The target is a molybdopterin cofactor biosynthesis MoaD-related C-terminal domain-containing protein from unclassified Chloroflexota.

Target sequence: MFQHIYELRSMPLWLLQIYLEEVNGILQENGWYIGPGWRAKIEKMNDFHIGSLSVGQVRLEWWGDEVANKEILPKLEQKMIRAGG

Starting minibinder sequence: SEALKKAKLKKYIAYFKKVAKKFKKLAKDLGDEYGEDVEEIIDLFFENIDEYEEFAEDFDGDDKDEDLLDYLIKQINSLNKLIDELEDDSGS

Predicted structure:
Amino acid sequence: MFQHIYELRSMPLWLLQIYLEEVNGILQENGWYIGPGWRAKIEKMNDFHIGSLSVGQVRLEWWGDEVANKEILPKLEQKMIRAGG
Amino acid sequence: SEALKKAKLKKYIAYFKKVAKKFKKLAKDLGDEYGEDVEEIIDLFFENIDEYEEFAEDFDGDDKDEDLLDYLIKQINSLNKLIDELEDDSGS
């Protein structure tokens, strides 16, 4: 499997959860989302600060086989590009 | 009601847009002190607004809509606080 790491500013954790569910991810008790040929974990990072403005940051750790990275990950990246810039 | 929740969500998205525009104007006056990070955050705010408007059009009244509303309120408060700090620094 191949690893991809994303660090996304101004992305709410709940929105990234929706995106993972839209690509048929199922949340496990250990905190990982599992799908066909892939797994992903999301976590809240420390906020980025500009004075009193607090900008949330989230981290996505993705592991996919060749099929998932070719057919599923681009759909997820397209959603993240909308929210990540 | 579902219609009232949708209208409230659209109102807060529009309010966030106003606050983000005010921040953008103030940030231009600050010059290079904040640099590329501020411009990136401003761009993200406007891209997020587009995403939130799409969510509001597909509104079905579930918990995701309440999560977005809670997020918007917190983000608006945090942004207004920074705006107040910036206006105080430029005042006198």

All structures and effects on binding described here come from computation, and none was measured experimentally.

The first mutant carried S78Q, in the binder's third helix. The starting design could not be placed reliably on the target, so Ser78 had no known partners. The mutant ranked worse. Its placement was just as uncertain, leaving no contacts to explain why the longer polar side chain fared poorly.

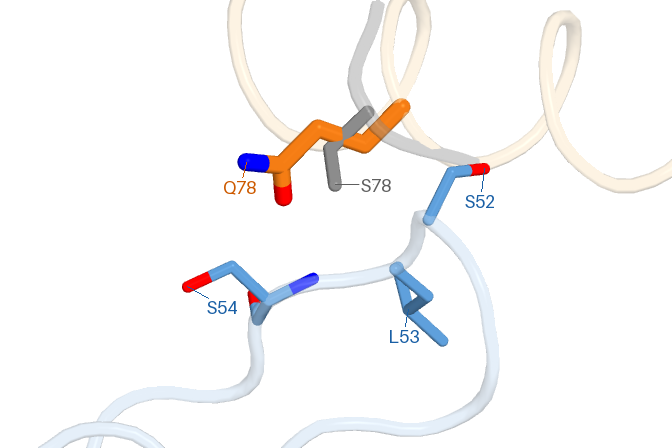
S78Q is shown near target Ser52, Leu53 and Ser54, with the old side chain gray, the new one orange and target residues blue. Only one of the repeated predictions is pictured each time, with dashes for its possible hydrogen bonds; some don't hold up in repeat predictions, and the text doesn't count them.

E47P+L82E changed a glutamate in the binder's second helix and a leucine in its third, neither with assignable contacts. Predicted affinity fell, and the binding mode stayed unresolved. Proline tends to disrupt helices, and glutamate puts a charge where there was a hydrophobic group, so either could have been responsible.

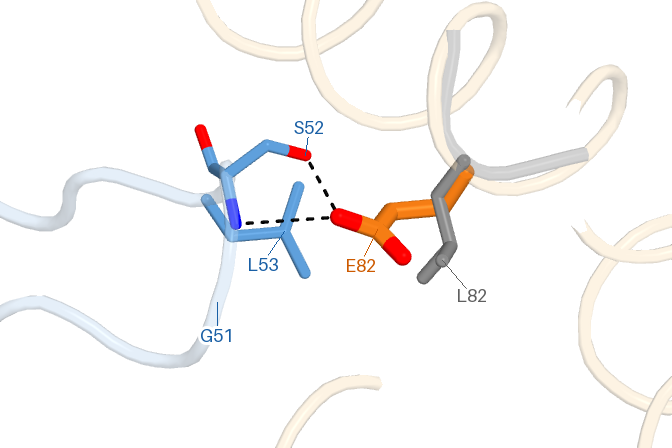
L82E is shown near target Gly51, Ser52 and Leu53, with the old binder laid onto the new pose.

L44E+Y52L altered two residues of the second helix, again without known partners. The pair was computed to be unfavorable, and no dependable complex emerged. Both replacements reduced the helix's nonpolar surface, a possible cause, though their effects could not be separated.

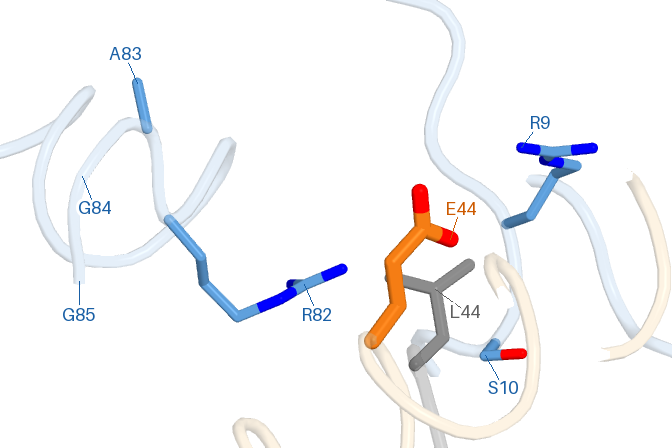
L44E is shown with target Arg9, Ser10 and Arg82 through Gly85.

D37E lengthened an acidic side chain in the second helix, where the contacts of Asp37 were also undefined. This was predicted to weaken binding. The charge was unchanged, and with the mutant's position on the target uncertain, no structural reason could be given.

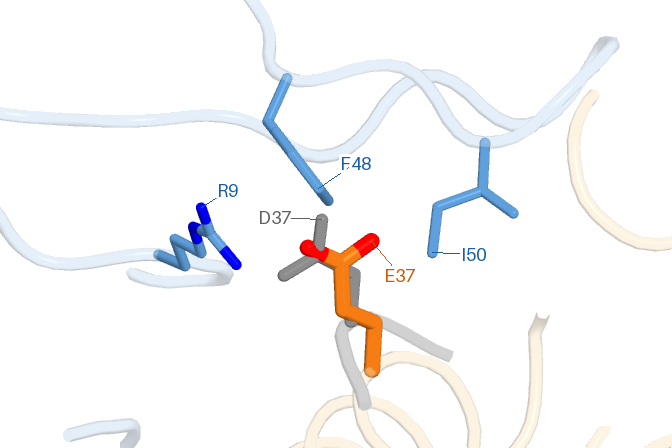
D37E is shown with target Arg9, Phe48 and Ile50.

N48L+D67E combined replacements in the second and third helices, at residues with no established contacts. The mutant ranked about level with the starting design, which remained the current lead. It did settle into a defined position, with Leu48 against target Ser10 and Ile81, and Glu67 against target Trp14. A clearer picture of the complex thus did not guarantee a predicted gain.

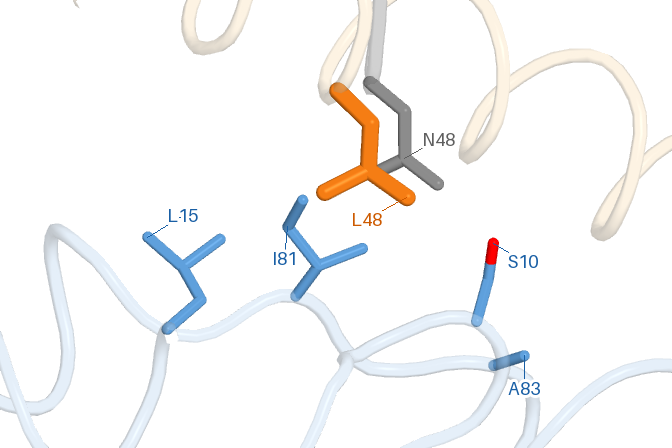
N48L is shown with target Ser10, Leu15, Ile81 and Ala83.

E47K reversed the charge of Glu47, a second-helix residue whose partners were unknown. Predicted affinity rose, and this mutant became the current lead. The binder now had a defined placement, although Lys47 only grazed target Ile81. So light a contact explained little. The binder is rich in acidic residues, and a more suitable local charge may have mattered more.

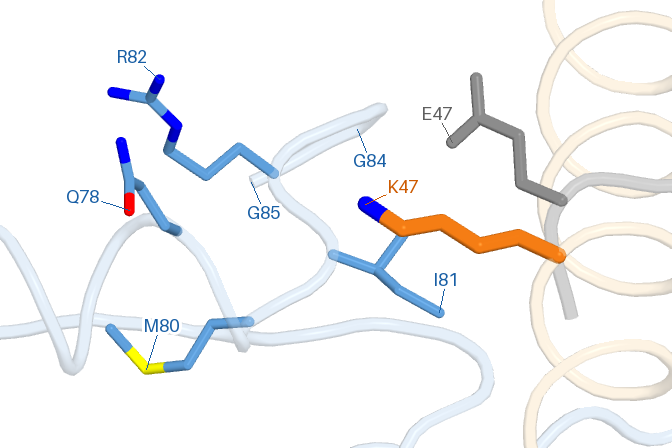
E47K is shown with target Gln78, Met80, Ile81, Arg82, Gly84 and Gly85.

F55Y+L79A was made on that lead. Phe55, in the second helix, rested against target Trp14 and Ile18, while Leu79, in the third, met target Leu53. Predicted affinity was essentially unchanged, and the pair was not kept. Tyr55 retained both partners, but Ala79 hardly reached target Leu53. Elsewhere, binder Leu44 met target Gly84, and binder Glu51 and Glu54 formed salt bridges with target Arg82. These additions may have offset the thinner hydrophobic contact.

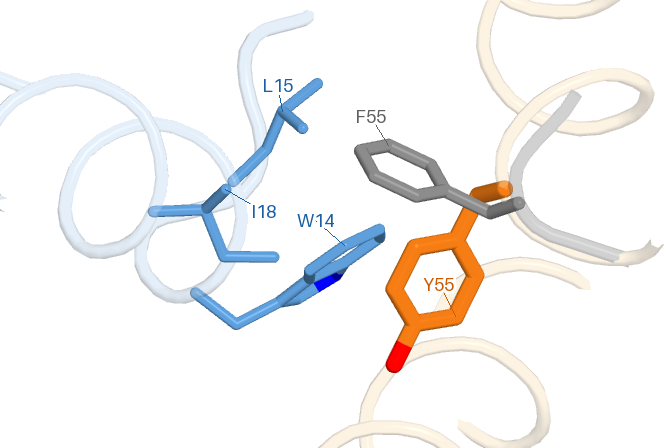
F55Y is shown with target Trp14, Leu15 and Ile18.

Y71W enlarged an aromatic residue of the third helix that lay against target Pro12. The result was a large predicted loss, and the binder could no longer be positioned with confidence. Aromatic rings often stack well on proline, but the larger indole may not have fitted, or the tyrosine hydroxyl may have been missed.

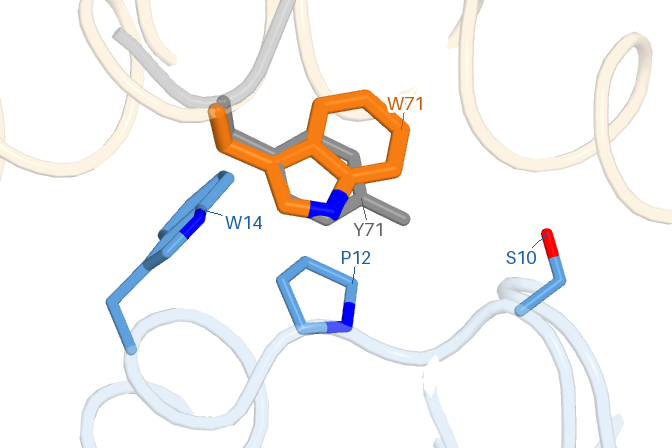
Y71W is shown with target Ser10, Pro12 and Trp14.

L68M replaced a third-helix leucine that touched target Trp14. It was predicted to strengthen binding greatly and joined E47K in the current lead. Met68 touched the same tryptophan, while binder Phe55 lost its contact with that ring. The partners alone did not explain so large an effect. Methionine is unbranched and flexible, and its sulfur interacts well with aromatic rings, so it plausibly fitted the indole more closely.

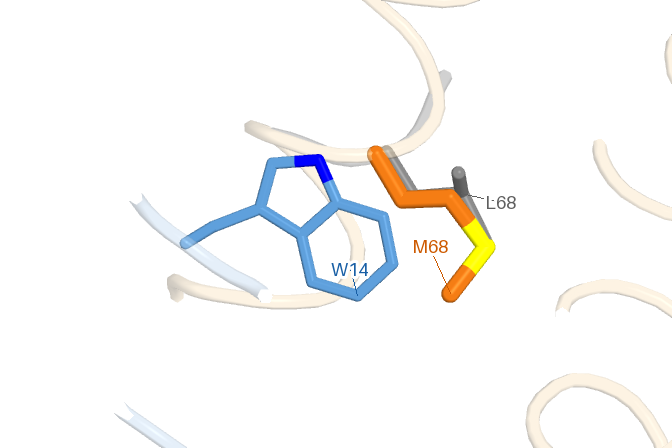
L68M is shown with target Trp14.

F45I exchanged a ring for a branched aliphatic group in the second helix, where Phe45 covered target strand residues Leu53 and Val55. This mutant ranked far worse and lost its defined placement. Hydrophobicity alone was apparently insufficient, and the patch probably needed the reach and broad face of phenylalanine.

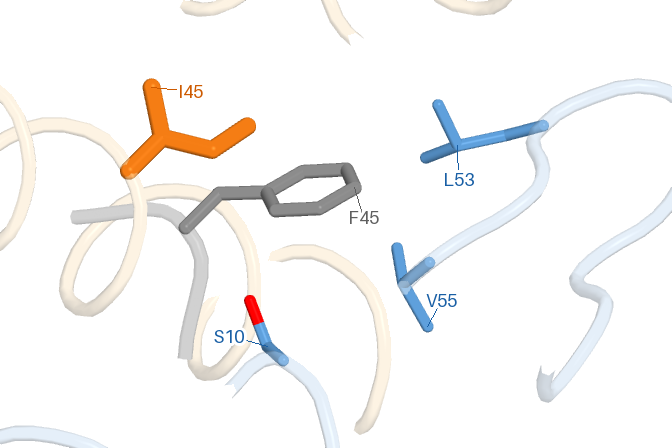
F45I is shown with target Ser10, Leu53 and Val55.

E51L targeted a second-helix glutamate that touched target Leu15 and Ala83, hydrogen-bonded to target Tyr19 and formed a salt bridge with target Arg82. Predicted affinity dropped. Of those partners, Leu51 kept only Ala83. Binder Gln75 gained a hydrogen bond to target Ser10 and binder Glu85 reached target Ser52, but binder Phe23, Phe45 and Tyr52 lost contact with target Leu53, Val55 and Trp14, respectively. The carboxylate's polar interactions had probably helped hold the helix in position.

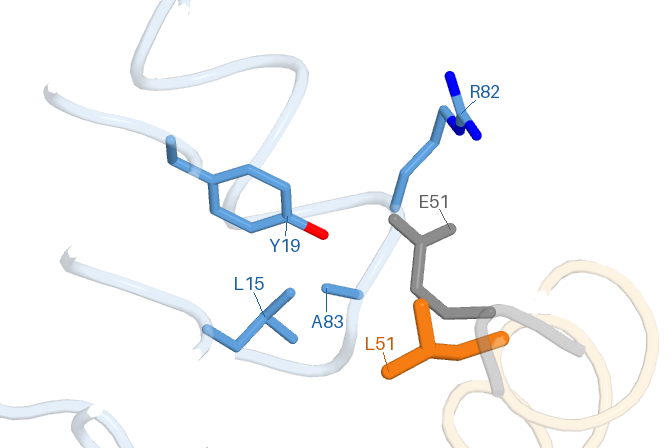
E51L is shown with target Leu15, Tyr19, Arg82 and Ala83.

N48I removed an amide from the second helix. Asn48 had hydrogen-bonded to the side chain of target Ser10 and to the backbone of target Ser10 and Ala83. The replacement was computed to be roughly neutral and was not retained. Ile48 nestled against target Ser10 and Pro12. Target Trp14 gained a hydrogen bond from binder Tyr52 and contact with binder Phe55 but lost binder Asp67, and binder Phe45 left target Val55. Nonpolar contact seemed able to substitute for the hydrogen bonds here, consistent with the earlier mutant containing Leu48.

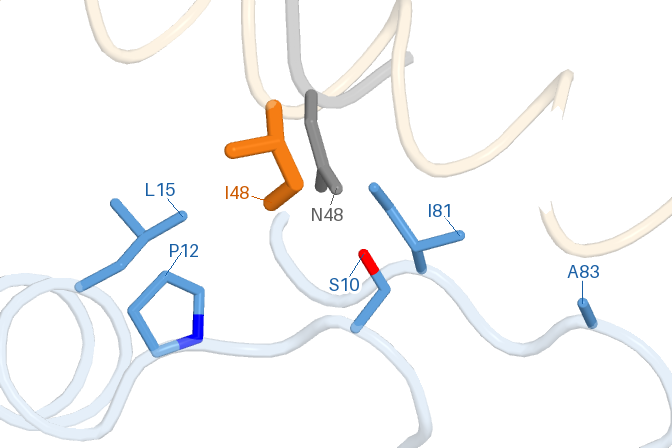
N48I is shown with target Ser10, Pro12, Leu15, Ile81 and Ala83.

K47D+F55L changed two second-helix residues. Lys47 brushed the target's tail from Ile81 to Gly84, and Phe55 sat against target Leu15 and Ile18. Together the replacements were computed to be strongly unfavorable, and no reliable complex remained. Either the reversed charge or the loss of a ring beside the target's helix could have done the damage.

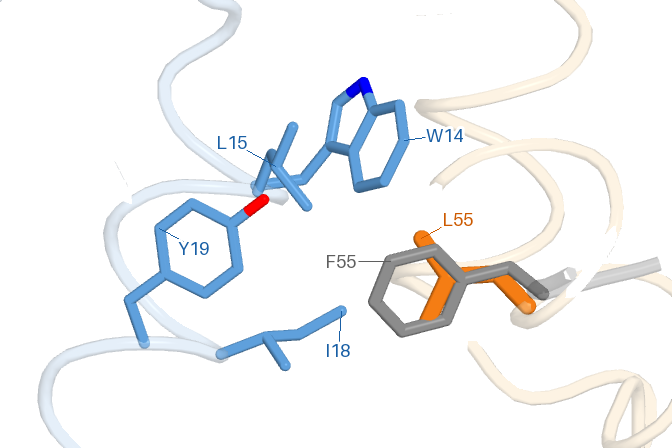
F55L is shown with target Trp14, Leu15, Ile18 and Tyr19.

In L44D+M68L, the residues replaced were Leu44, which contacted target Arg9, Ser10 and Gly84, and Met68, which contacted target Trp14. Predicted affinity fell sharply. Asp44 kept only target Ser10, while Leu68 still met the tryptophan. Binder Phe55 shifted from target Leu15 to Trp14, binder Phe45 left target Val55, and binder Asn48 lost a hydrogen bond to target Ser10. Undoing L68M would by itself be expected to cost a great deal, so the contribution of Asp44 remained unclear.

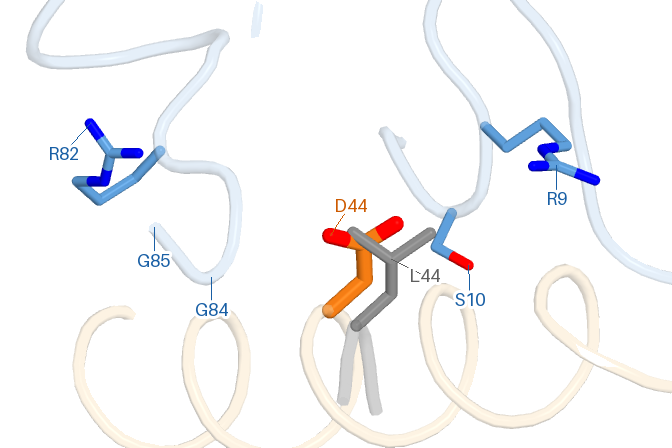
L44D is shown with target Arg9, Ser10, Arg82, Gly84 and Gly85.

M68R+S78D introduced two charges into the third helix. Met68 lay on target Trp14, while Ser78 touched target Leu53 and hydrogen-bonded to the backbone of target Ser54. A large predicted loss followed, and the binder's placement became uncertain. Arginine may have fitted the tryptophan poorly, or aspartate may have been costly to bury beside the target's strand. The mutant could not distinguish these explanations.

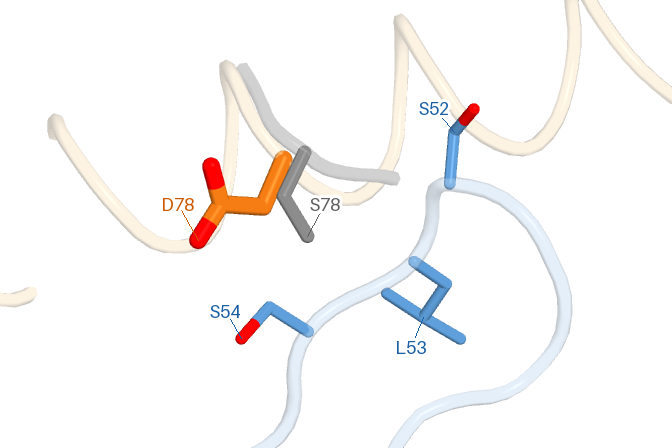
S78D is shown near target Ser52, Leu53 and Ser54, with the mutant laid onto the earlier design's pose.

E51Q+M68F altered Glu51, the partner of target Leu15, Tyr19, Arg82 and Ala83, along with Met68 on target Trp14. The combination ranked worse. Phe68 still met the tryptophan, but Gln51 kept only target Ala83, and binder Phe23 lost target Leu53. The resemblance to E51L suggested that position 51 needed its charge, although the rigid ring at position 68 may also have contributed.

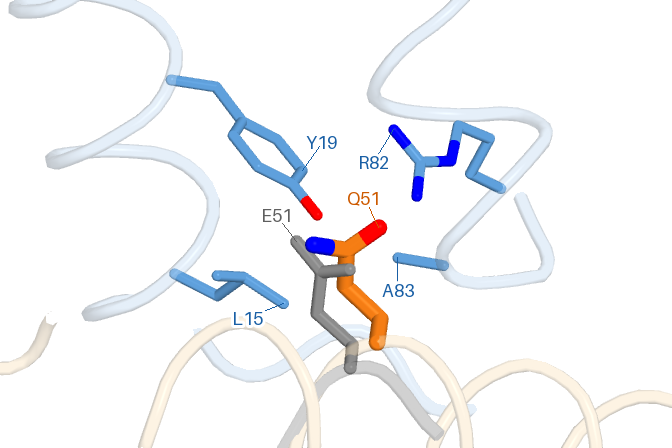
E51Q is shown with target Leu15, Tyr19, Arg82 and Ala83.

K18A+E54Y replaced Lys18 in the first helix and Glu54 in the second, neither of which was in steady contact with the target. The pair gave a predicted gain, and both were carried into the current lead. Neither new residue touched the target consistently, so contacts did not explain the result. An indirect effect on helix stability or charge distribution was possible, but neither replacement could be credited alone.

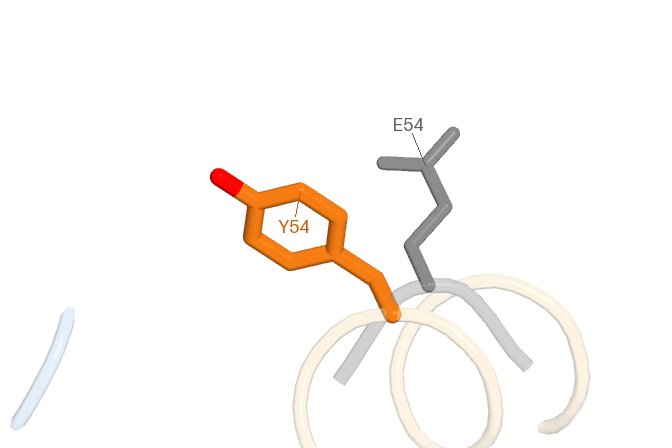
E54Y is shown on the binder, with no target residue close enough to be drawn.

I41Y placed a tyrosine in the second helix, where Ile41 fitted among target Phe48, Ile50 and Val55. This was predicted to weaken binding severely, and the complex became poorly defined. A long ring with a polar tip probably could not be accommodated in the hydrophobic cluster that had suited compact isoleucine.

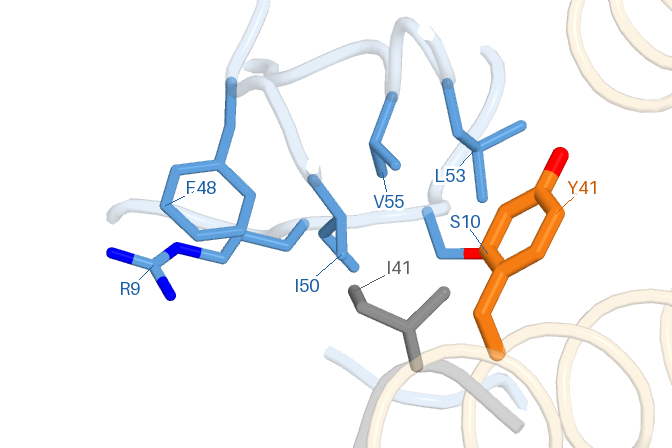
I41Y is shown with target Arg9, Ser10, Phe48, Ile50, Leu53 and Val55.

K47D was made alone, at a lysine that now rested against target Arg82 and Ala83. The mutant ranked far worse and could not be placed reliably. This replacement could therefore have accounted for the K47D+F55L result, leaving the effect of Leu55 unknown. Both acidic residues seen at position 47 fared worse than lysine, despite the nearby arginine. Lysine's positive charge may have complemented the carboxylate at the end of the modelled target chain, or offset the binder's own acidic residues.

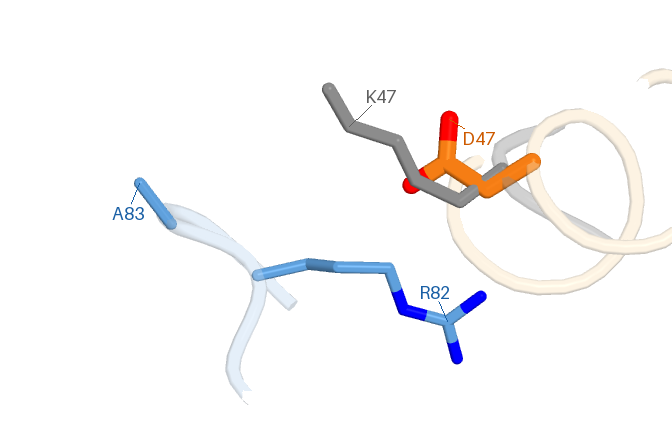
K47D is shown with target Arg82 and Ala83.

The best design overall carried K18A+E47K+E54Y+L68M. It ranked far better than the starting design and had a confidently predicted interface.

Final minibinder sequence: SEALKKAKLKKYIAYFKAVAKKFKKLAKDLGDEYGEDVEEIIDLFFKNIDEYEYFAEDFDGDDKDEDMLDYLIKQINSLNKLIDELEDDSGS

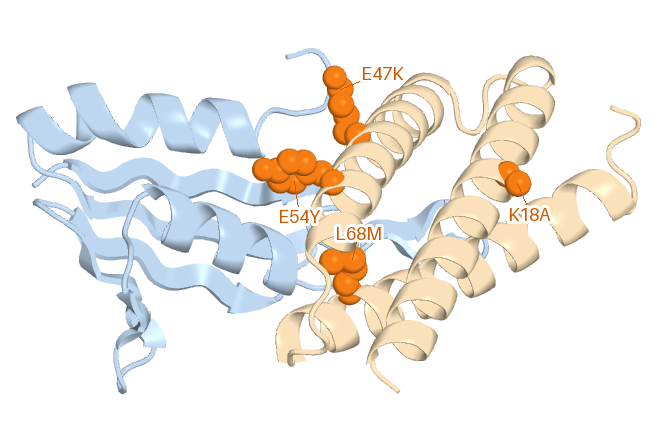
The final complex is shown with the target pale blue, the binder pale orange and the side chains that differ from the start as orange spheres.

Against this target, the predictions favor well-fitted hydrophobic side chains over two patches. On the target's strands, Phe48, Ile50, Leu53 and Val55 are best served by a compact aliphatic residue at binder position 41 and an aromatic ring at 45, with binder Phe23, Tyr34, Val38, Leu79 and Leu82 around them. At target Pro12, Trp14, Leu15 and Ile18, the predictions favor flexible methionine at binder position 68 and tyrosine at 71, with binder Tyr52 and Phe55 completing the cover.

Among the polar positions, the preference is for binder Glu51 near target Tyr19 and Lys47 beside target Arg82 and Ala83. Binder position 48 is more forgiving, accepting asparagine or isoleucine. The final model also has salt bridges from binder Asp37 and Glu40 to target Arg9 and from binder Lys64 to target Glu21, plus hydrogen bonds from binder Gln75, Ser78 and Glu85 to target Ser52 or Ser54, though their individual worth was not established. Binder Ala18 and Tyr54 are favored as a pair, without steady contact.

The predictions argue most strongly against an acid at binder position 47, tyrosine at 41, isoleucine at 45, tryptophan at 71 and a return to leucine at 68. They also disfavor giving up the carboxylate at 51.